# Reading an antibody interface on YaaA

The surface this antibody Fv covers runs from a helix across neighbouring loops, mixing nonpolar side chains with glutamates and exposed backbone. It belongs to the S4 domain-containing protein YaaA from Thermodesulfobacteriota.

Target sequence: MKIDTEFIKLDSFLKAVDVVCSGGEAKIIISEGMVSVNGEVELRRGRKLRPGDRVELGGNSFEVE

Starting design: VH: EVQLVQSGAEVKKPGSSVKVSCKASGGSFSTHTTSWVRQAPGQGLEWMGGILPIFDLINYAQKFQGRVTITADESTSTAYMELSSLRSEDTAVYYCARPEEEGEGLRIWGQGTLVTVSS VL: NFMLTQPHSVSESPGKTVTISCTRSSGSIRGSLVYWYQQRPGSAPTTVIYRYDERPSGVPDRFSGSIDSSSNSASLTISGLKTEDEADYYCQSADISLWAYVFGGGTKLTVL

Here is the predicted structure of the unmutated complex.
Amino acid sequence: MKIDTEFIKLDSFLKAVDVVCSGGEAKIIISEGMVSVNGEVELRRGRKLRPGDRVELGGNSFEVE
Amino acid sequence: EVQLVQSGAEVKKPGSSVKVSCKASGGSFSTHTTSWVRQAPGQGLEWMGGILPIFDLINYAQKFQGRVTITADESTSTAYMELSSLRSEDTAVYYCARPEEEGEGLRIWGQGTLVTVSS
Amino acid sequence: NFMLTQPHSVSESPGKTVTISCTRSSGSIRGSLVYWYQQRPGSAPTTVIYRYDERPSGVPDRFSGSIDSSSNSASLTISGLKTEDEADYYCQSADISLWAYVFGGGTKLTVL
Repeated sequence: MKIDTEFIKLDSFLKAVDVVCSGGEAKIIISEGMVSVNGEVELRRGRKLRPGDRVELGGNSFEVE
Repeated sequence: EVQLVQSGAEVKKPGSSVKVSCKASGGSFSTHTTSWVRQAPGQGLEWMGGILPIFDLINYAQKFQGRVTITADESTSTAYMELSSLRSEDTAVYYCARPEEEGEGLRIWGQGTLVTVSS
Repeated sequence: NFMLTQPHSVSESPGKTVTISCTRSSGSIRGSLVYWYQQRPGSAPTTVIYRYDERPSGVPDRFSGSIDSSSNSASLTISGLKTEDEADYYCQSADISLWAYVFGGGTKLTVL
């Protein structure tokens, strides 16, 4: 997934890849510990993702580019 | 206060199916994962699968893939677990469980449903 | 796919401290959250630790959780053991890539 900004927040990224419809839905999934960033569970919906970061959820893996 | 109430005990013959219900009250249903966990006599806890109704996200443990079906009815706040092709090894107490608040894991447990599979 | 390995049983005297380990077989212990459950005979499990080291309200502060990245494990520590602590204890984590929960095999705690 390409971004045209310096970073994208995790909850915004999940919306951009169509995993969730809203920030509230992203918060639920993130707070339940069902999202990892670079192999570690991420609980912060505002985690800044930069090119090279890898997000994993539900059998899907997305790289920020 | 969130409560989970399950359907009653069942006695089944090998090769048949069982469907256990889990009704939630006192809290939000669709935004929390409901999991199904079983425990055979004298054995440990075994996760079977779970559902997050708001996204219709359903996953099964590999061991049960193809035999288990988990569904939810948002209008009645009820989750269901159906296990098919029953064998004697499926004799167990079946629990539903969910978080009370986000990130609490399996905080709230139903009372359990004993399913006995005997010829 | 990973396993969580617990000792089958532990025992200790009232007033003493016990630690129950939960070792993850592959991937980091920090790869997903770890929870601990207590189950007394004939009862549904109850949560004693969530999110590695947090206690739900109503759980005595003599229950504590920790993780150790070097041994790739989580631990449940119970200090000031009471006879009422005699139960089975399970750790639980998640496999995020499979969207599946994983339980440890369970540990029977005997308080002698």

All structures and binding effects here come from computation, not measurement. Binder residues are marked heavy or light, and numbering is sequential along each chain. Each design makes one edit to the current lead, which is initially the starting design.

## Light A94M

Light Ala94, in CDR-L3, rests against target Met34. Does binding survive A94M intact?

Yes, and it is predicted to improve greatly. Light Met94 meets the same methionine, while light Tyr101 loses contact with it. The longer, flexible side chain probably fits around this nonpolar partner more fully. This design becomes the current lead.

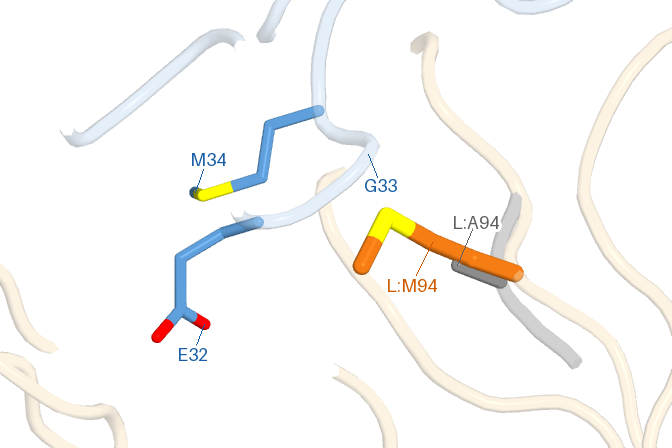
Light A94M beside target Glu32, Gly33 and Met34, with the old side chain gray, the new one orange and target residues blue. In every panel, a dashed line is a polar contact in that particular model; the text follows the consensus of the predictions, so the two can differ.

## Light I96W

Light Ile96, in CDR-L3, touches target Met34, Val35, Ser36 and Val41, and shares a backbone hydrogen bond with target Gly58. What consequence does I96W have for binding?

Predicted binding becomes far weaker, and the edit is dropped. The model cannot place this design reliably, so its contacts are unknown. Tryptophan may simply be too large for the space.

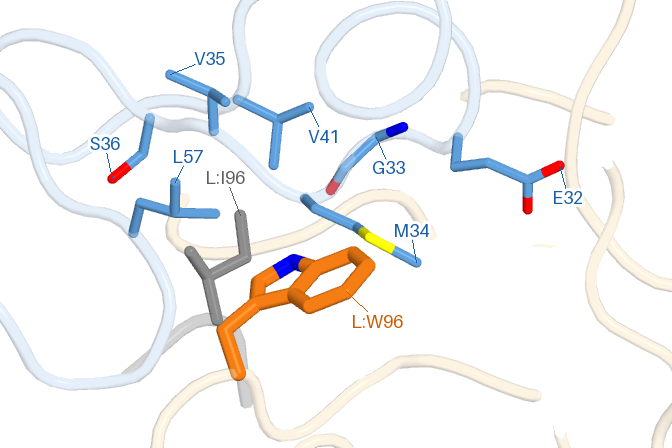
Light I96W beside target Met34, Val35, Ser36 and Val41.

## Light W99L

Light Trp99, in CDR-L3, lies against target Met34, Leu57 and Gly58 and hydrogen-bonds to the Met34 backbone. Following W99L, how does the design compare with the current lead?

It is predicted to bind far worse. Leucine keeps target Met34 and Gly58 but loses Leu57 and the hydrogen bond. Elsewhere, heavy Leu57 reaches target Met34, and light Ile96 leaves target Val35. Leucine probably cannot fill the space of the broad ring, so tryptophan stays.

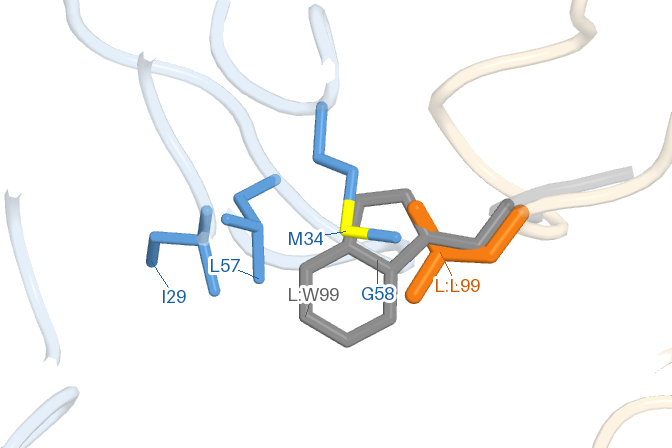
Light W99L beside target Ile29, Met34, Leu57 and Gly58.

## Heavy L52W

Heavy Leu52, in CDR-H2, only grazes target Ile28. How does binding shift, if at all, with L52W?

It shifts upward in the prediction. Tryptophan reaches target Ile28, Ile29, Glu32 and Met34, while heavy Thr31 loses its contact with that Ile28. A better nonpolar fit, perhaps especially at target Met34, may explain the gain. This design becomes the current lead.

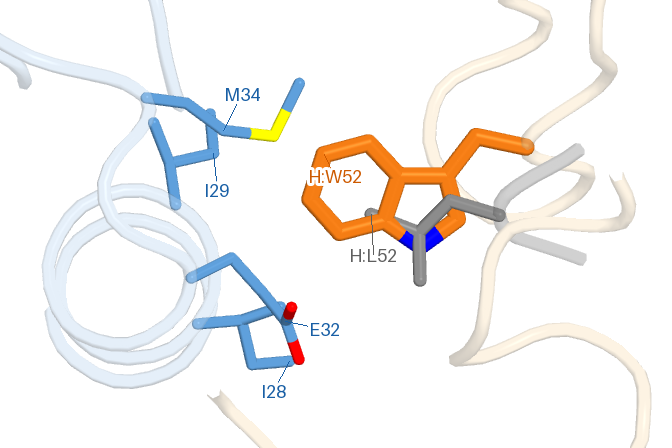
Heavy L52W beside target Ile28, Ile29, Glu32 and Met34.

## Light W99L with heavy Trp52 present

Light Trp99 now touches target Ile29 as well as its earlier partners. How does W99L compare with the current lead in affinity in this setting?

It is predicted to fall far short and is discarded. Leucine touches only target Gly58. Heavy Trp52 loses target Ile28, Ile29 and Glu32, although heavy Thr31 and Ile54 gain contacts on that helix. The light-chain tryptophan may help seat the heavy-chain one.

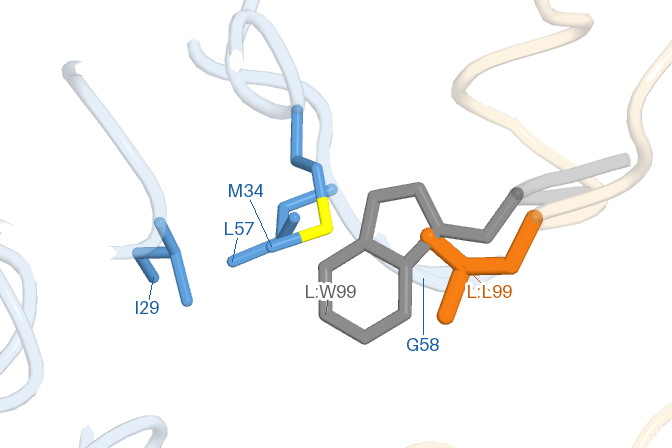
Light W99L with target Ile29, Met34, Leu57 and Gly58.

## Light G31A

Light Gly31, in CDR-L1, brushes target Ser36, Gly39, Glu40 and Val41. Does binding survive G31A intact?

Yes, predicted binding is about the same. Alanine makes a backbone-to-backbone hydrogen bond with target Val41, without evident benefit. There seems to be room for a methyl group, but the current lead keeps glycine.

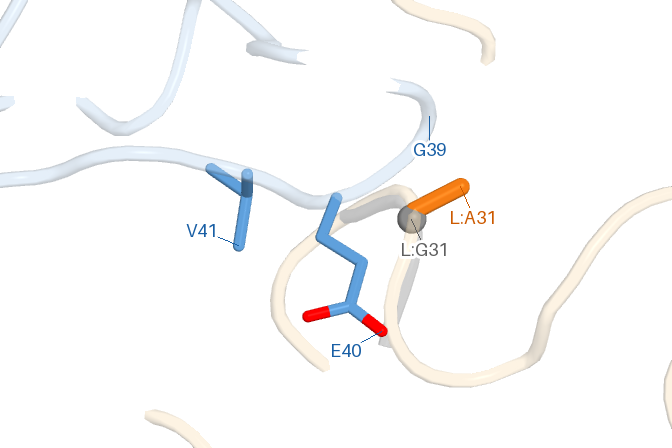
Light G31A beside target Gly39, Glu40 and Val41.

## Light W99I

Light Trp99 spans target Ile29, Met34, Leu57 and Gly58. What does W99I do to binding?

Modelled binding becomes much weaker, so tryptophan remains. Isoleucine retains only target Gly58, and heavy Trp52 again loses its helix contacts. New contacts from heavy Ile54, heavy Phe55 and light Tyr52 do not compensate. Nonpolar character alone appears insufficient without the ring's size and flat shape.

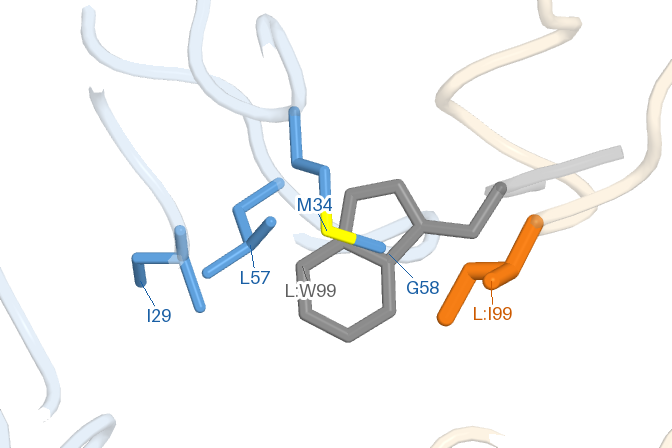
Light W99I beside target Ile29, Met34, Leu57 and Gly58.

## Heavy W52I

Heavy Trp52 covers target Ile28, Ile29, Glu32 and Met34. Following W52I, how does the design compare with the current lead?

It is expected to bind comparably, and the lead is unchanged. Isoleucine touches only target Met34, while heavy Thr31 regains target Ile28 and heavy Phe55 loses target Ile29. This suggests that nonpolar contact with the methionine matters more here than broad coverage of the helix.

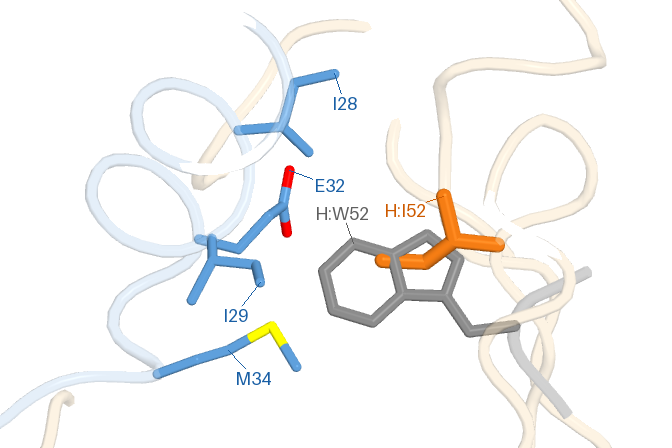
Heavy W52I beside target Ile28, Ile29, Glu32 and Met34.

## Light I96L

Light Ile96 sits among target Met34, Val35, Ser36 and Val41. Which way, if any, does binding shift with I96L?

Computed binding shifts downward, and isoleucine stays. Leucine preserves the target Met34 contact and the backbone bond to target Gly58 but loses the rest. Because these side chains are isomers, shape is the likely cause: isoleucine branches at the beta carbon, next to the backbone, and leucine one carbon farther out.

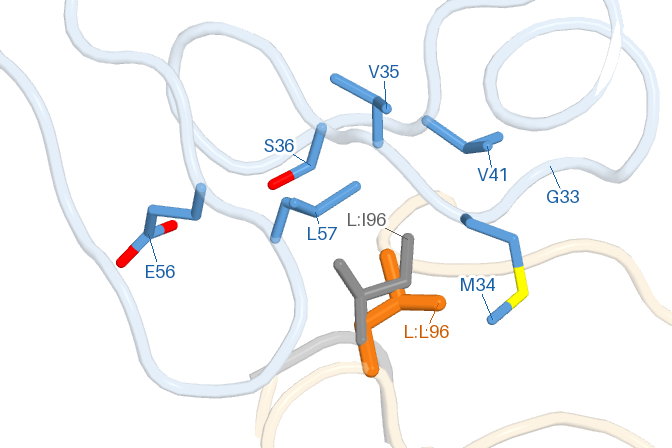
Light I96L beside target Met34, Val35, Ser36 and Val41.

## Light L33Y

Light Leu33, in CDR-L1, contacts target Gly33, Val41 and Leu43. How does the affinity of L33Y compare with that of the current lead?

It falls far short in the prediction and is set aside. Tyrosine still meets target Val41 and Leu43, losing only Gly33. That small change hardly explains so large a drop, though a rigid ring with a polar tip may suit this nonpolar patch poorly.

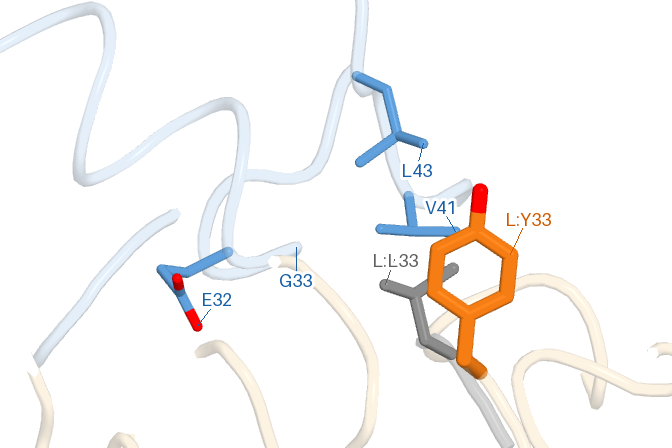
Light L33Y beside target Gly33, Val41 and Leu43.

## Heavy W52K

Heavy Trp52 lies against acidic Glu32 as well as Ile28, Ile29 and Met34 on the target. Does binding survive W52K intact?

No, it is predicted to weaken, and the edit is not kept. Lysine forms a salt bridge with target Glu32 and still touches Met34, but both isoleucine contacts go, as does the backbone hydrogen bond from heavy Gly103 to that glutamate. The salt bridge may not repay the lost bond and the cost of putting a charge in nonpolar surroundings.

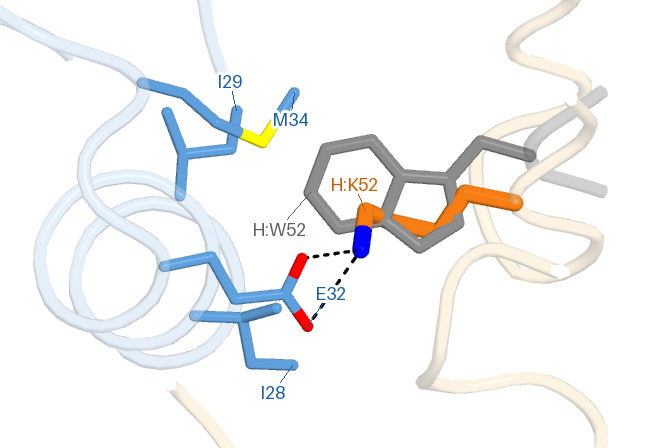
Heavy W52K beside target Ile28, Ile29, Glu32 and Met34.

## Light I96T

Light Ile96 contacts target Met34, Val35, Ser36 and Val41, with its backbone bonded to target Gly58. What consequence does I96T have for binding?

Essentially none is predicted, and the lead stands. Like leucine, threonine keeps only target Met34 and the backbone bond. Light Trp99 loses its hydrogen bond and its contacts with target Leu57 and Gly58, while heavy Thr31 gains target Ile28 and light Tyr52 gains target Val41. The contacts do not readily explain this tolerance, but the beta branch that threonine shares with isoleucine might.

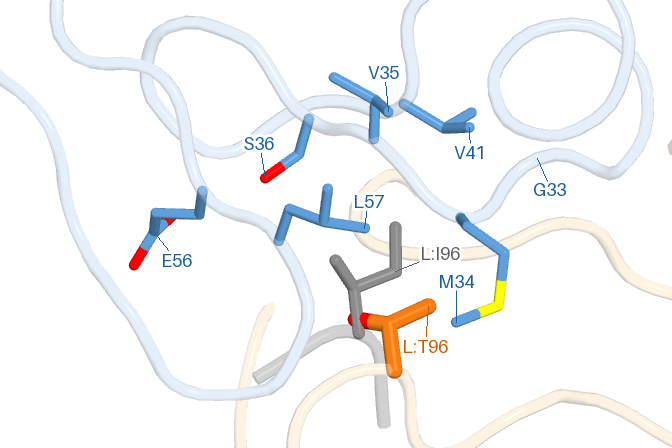
Light I96T beside target Met34, Val35, Ser36 and Val41.

## Light Y52K

Light Tyr52, in CDR-L2, makes only glancing contact with target Val41. Following Y52K, how does the design compare with the current lead?

It is modelled to bind far worse, so tyrosine is retained. Lysine finds no stable partner on the target, and light Ile96 loses target Val35. These changes seem too small for the effect. The ring may support neighbouring binder loops, or a charge may be unwelcome near the valine.

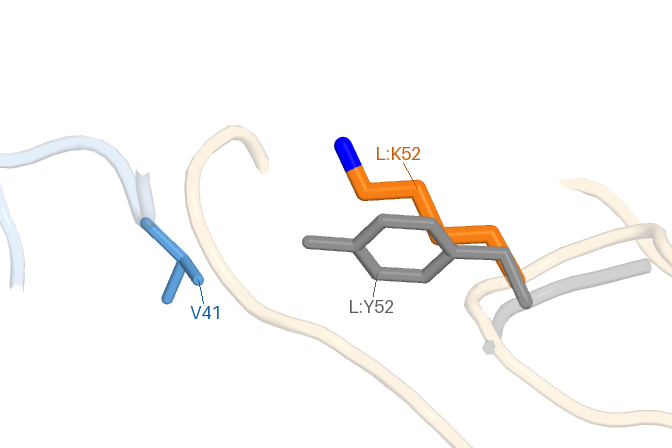
Light Y52K beside target Val41.

## Light G31N

Light Gly31 skims target Ser36 and the loop from Gly39 to Val41. How does binding shift, if at all, with G31N?

It shows no clear shift in the prediction, and glycine stays. Asparagine hydrogen-bonds to the backbone of target Gly39, and its own backbone bonds to that of target Val41, which light Tyr52 now contacts more fully. The new bonds probably just replace ones made with water.

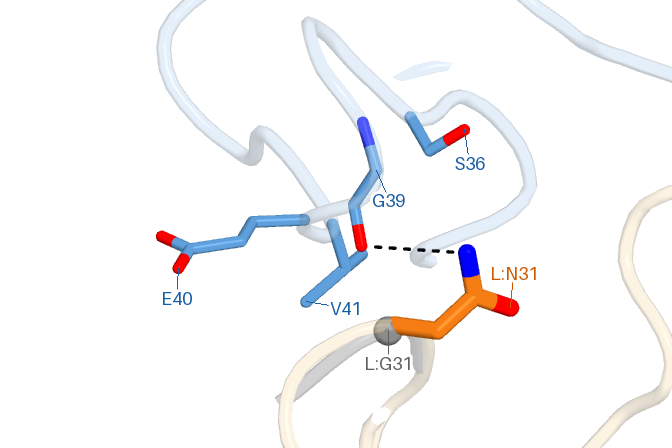
Light G31N beside target Ser36, Gly39, Glu40 and Val41.

## Light W99K

Light Trp99 occupies the largely nonpolar surface of target Ile29, Met34, Leu57 and Gly58. How does W99K compare with the current lead in affinity?

Its predicted affinity falls far short, and the edit is dropped. No dependable bound arrangement emerges, so contacts cannot be assigned. A slender, charged side chain is presumably a poor substitute for a broad aromatic one.

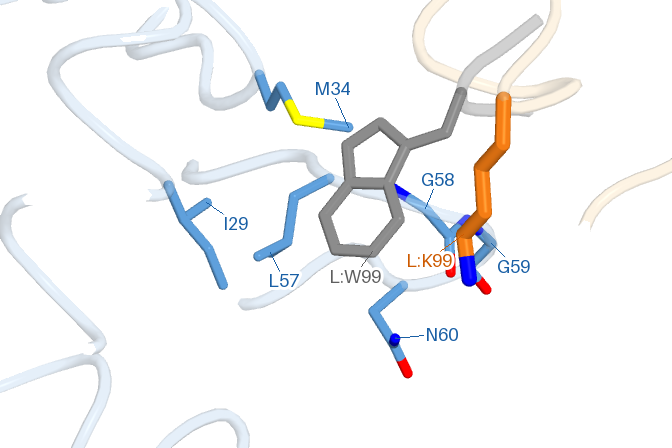
Light W99K, laid onto the earlier design's pose, beside target Ile29, Met34, Leu57 and Gly58.

## Heavy T33I

Heavy Thr33, in CDR-H1, has no consistent contact with the target. Does binding survive T33I intact?

Yes, and predicted binding improves. Isoleucine reaches target Met34. It keeps threonine's branching but replaces the hydroxyl with an ethyl group, which likely extends the nonpolar enclosure around the methionine. This design becomes the current lead.

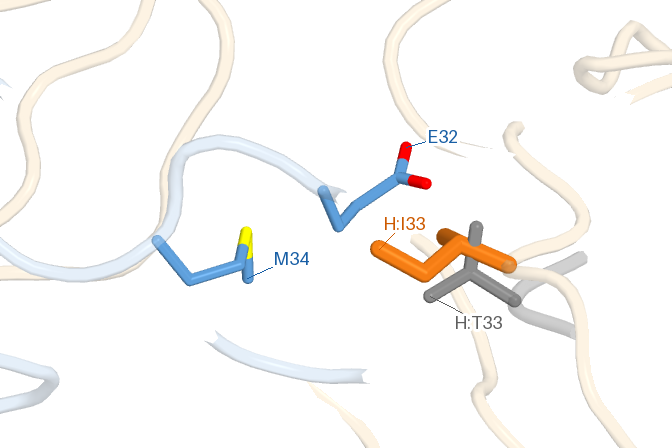
Heavy T33I beside target Glu32 and Met34.

## Light S32A

Light Ser32, in CDR-L1, just brushes target Val41. What effect does S32A have on binding?

Computed binding is essentially unchanged. Alanine makes the same faint contact, suggesting that the hydroxyl contributes little. The edit is not carried forward.

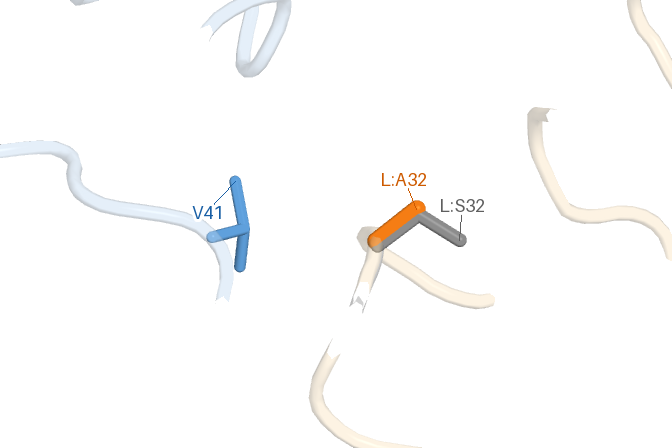
Light S32A beside target Val41.

## Light A94M with heavy T33I/L52W

The best design overall carries these three edits and is predicted, with a confidently modelled interface, to bind far better than the start.

Final design: VH: EVQLVQSGAEVKKPGSSVKVSCKASGGSFSTHITSWVRQAPGQGLEWMGGIWPIFDLINYAQKFQGRVTITADESTSTAYMELSSLRSEDTAVYYCARPEEEGEGLRIWGQGTLVTVSS VL: NFMLTQPHSVSESPGKTVTISCTRSSGSIRGSLVYWYQQRPGSAPTTVIYRYDERPSGVPDRFSGSIDSSSNSASLTISGLKTEDEADYYCQSMDISLWAYVFGGGTKLTVL

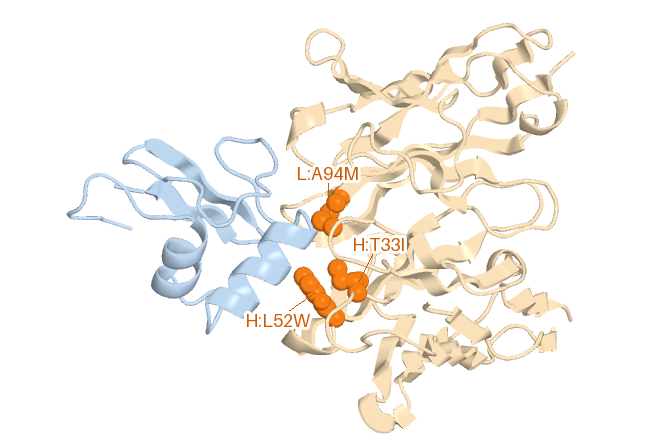
The whole final complex, with the target pale blue, the binder pale orange and side chains that differ from the start as orange spheres.

The predictions favor surrounding target Met34 with nonpolar side chains from both chains: methionine at light 94, isoleucine at heavy 33, and tryptophan or isoleucine at heavy 52. They strongly favor tryptophan at light 99, and prefer a compact, beta-branched residue at light 96. Near target Val41, they favor keeping light Leu33 and Tyr52.

Around this core, heavy Phe55 covers the target helix, and light Arg30, Ile96 and Ser97 make backbone hydrogen bonds with target Val41, Gly58 and Gly59, respectively. Light 31 and 32 accept the small replacements tried, without predicted gain.

The predictions disfavor lysine at heavy 52, light 52 or light 99, smaller aliphatic residues at light 99, and bulky rings at light 33 or 96. On this surface they reward well-fitted nonpolar packing more than added hydrogen bonds or a salt bridge.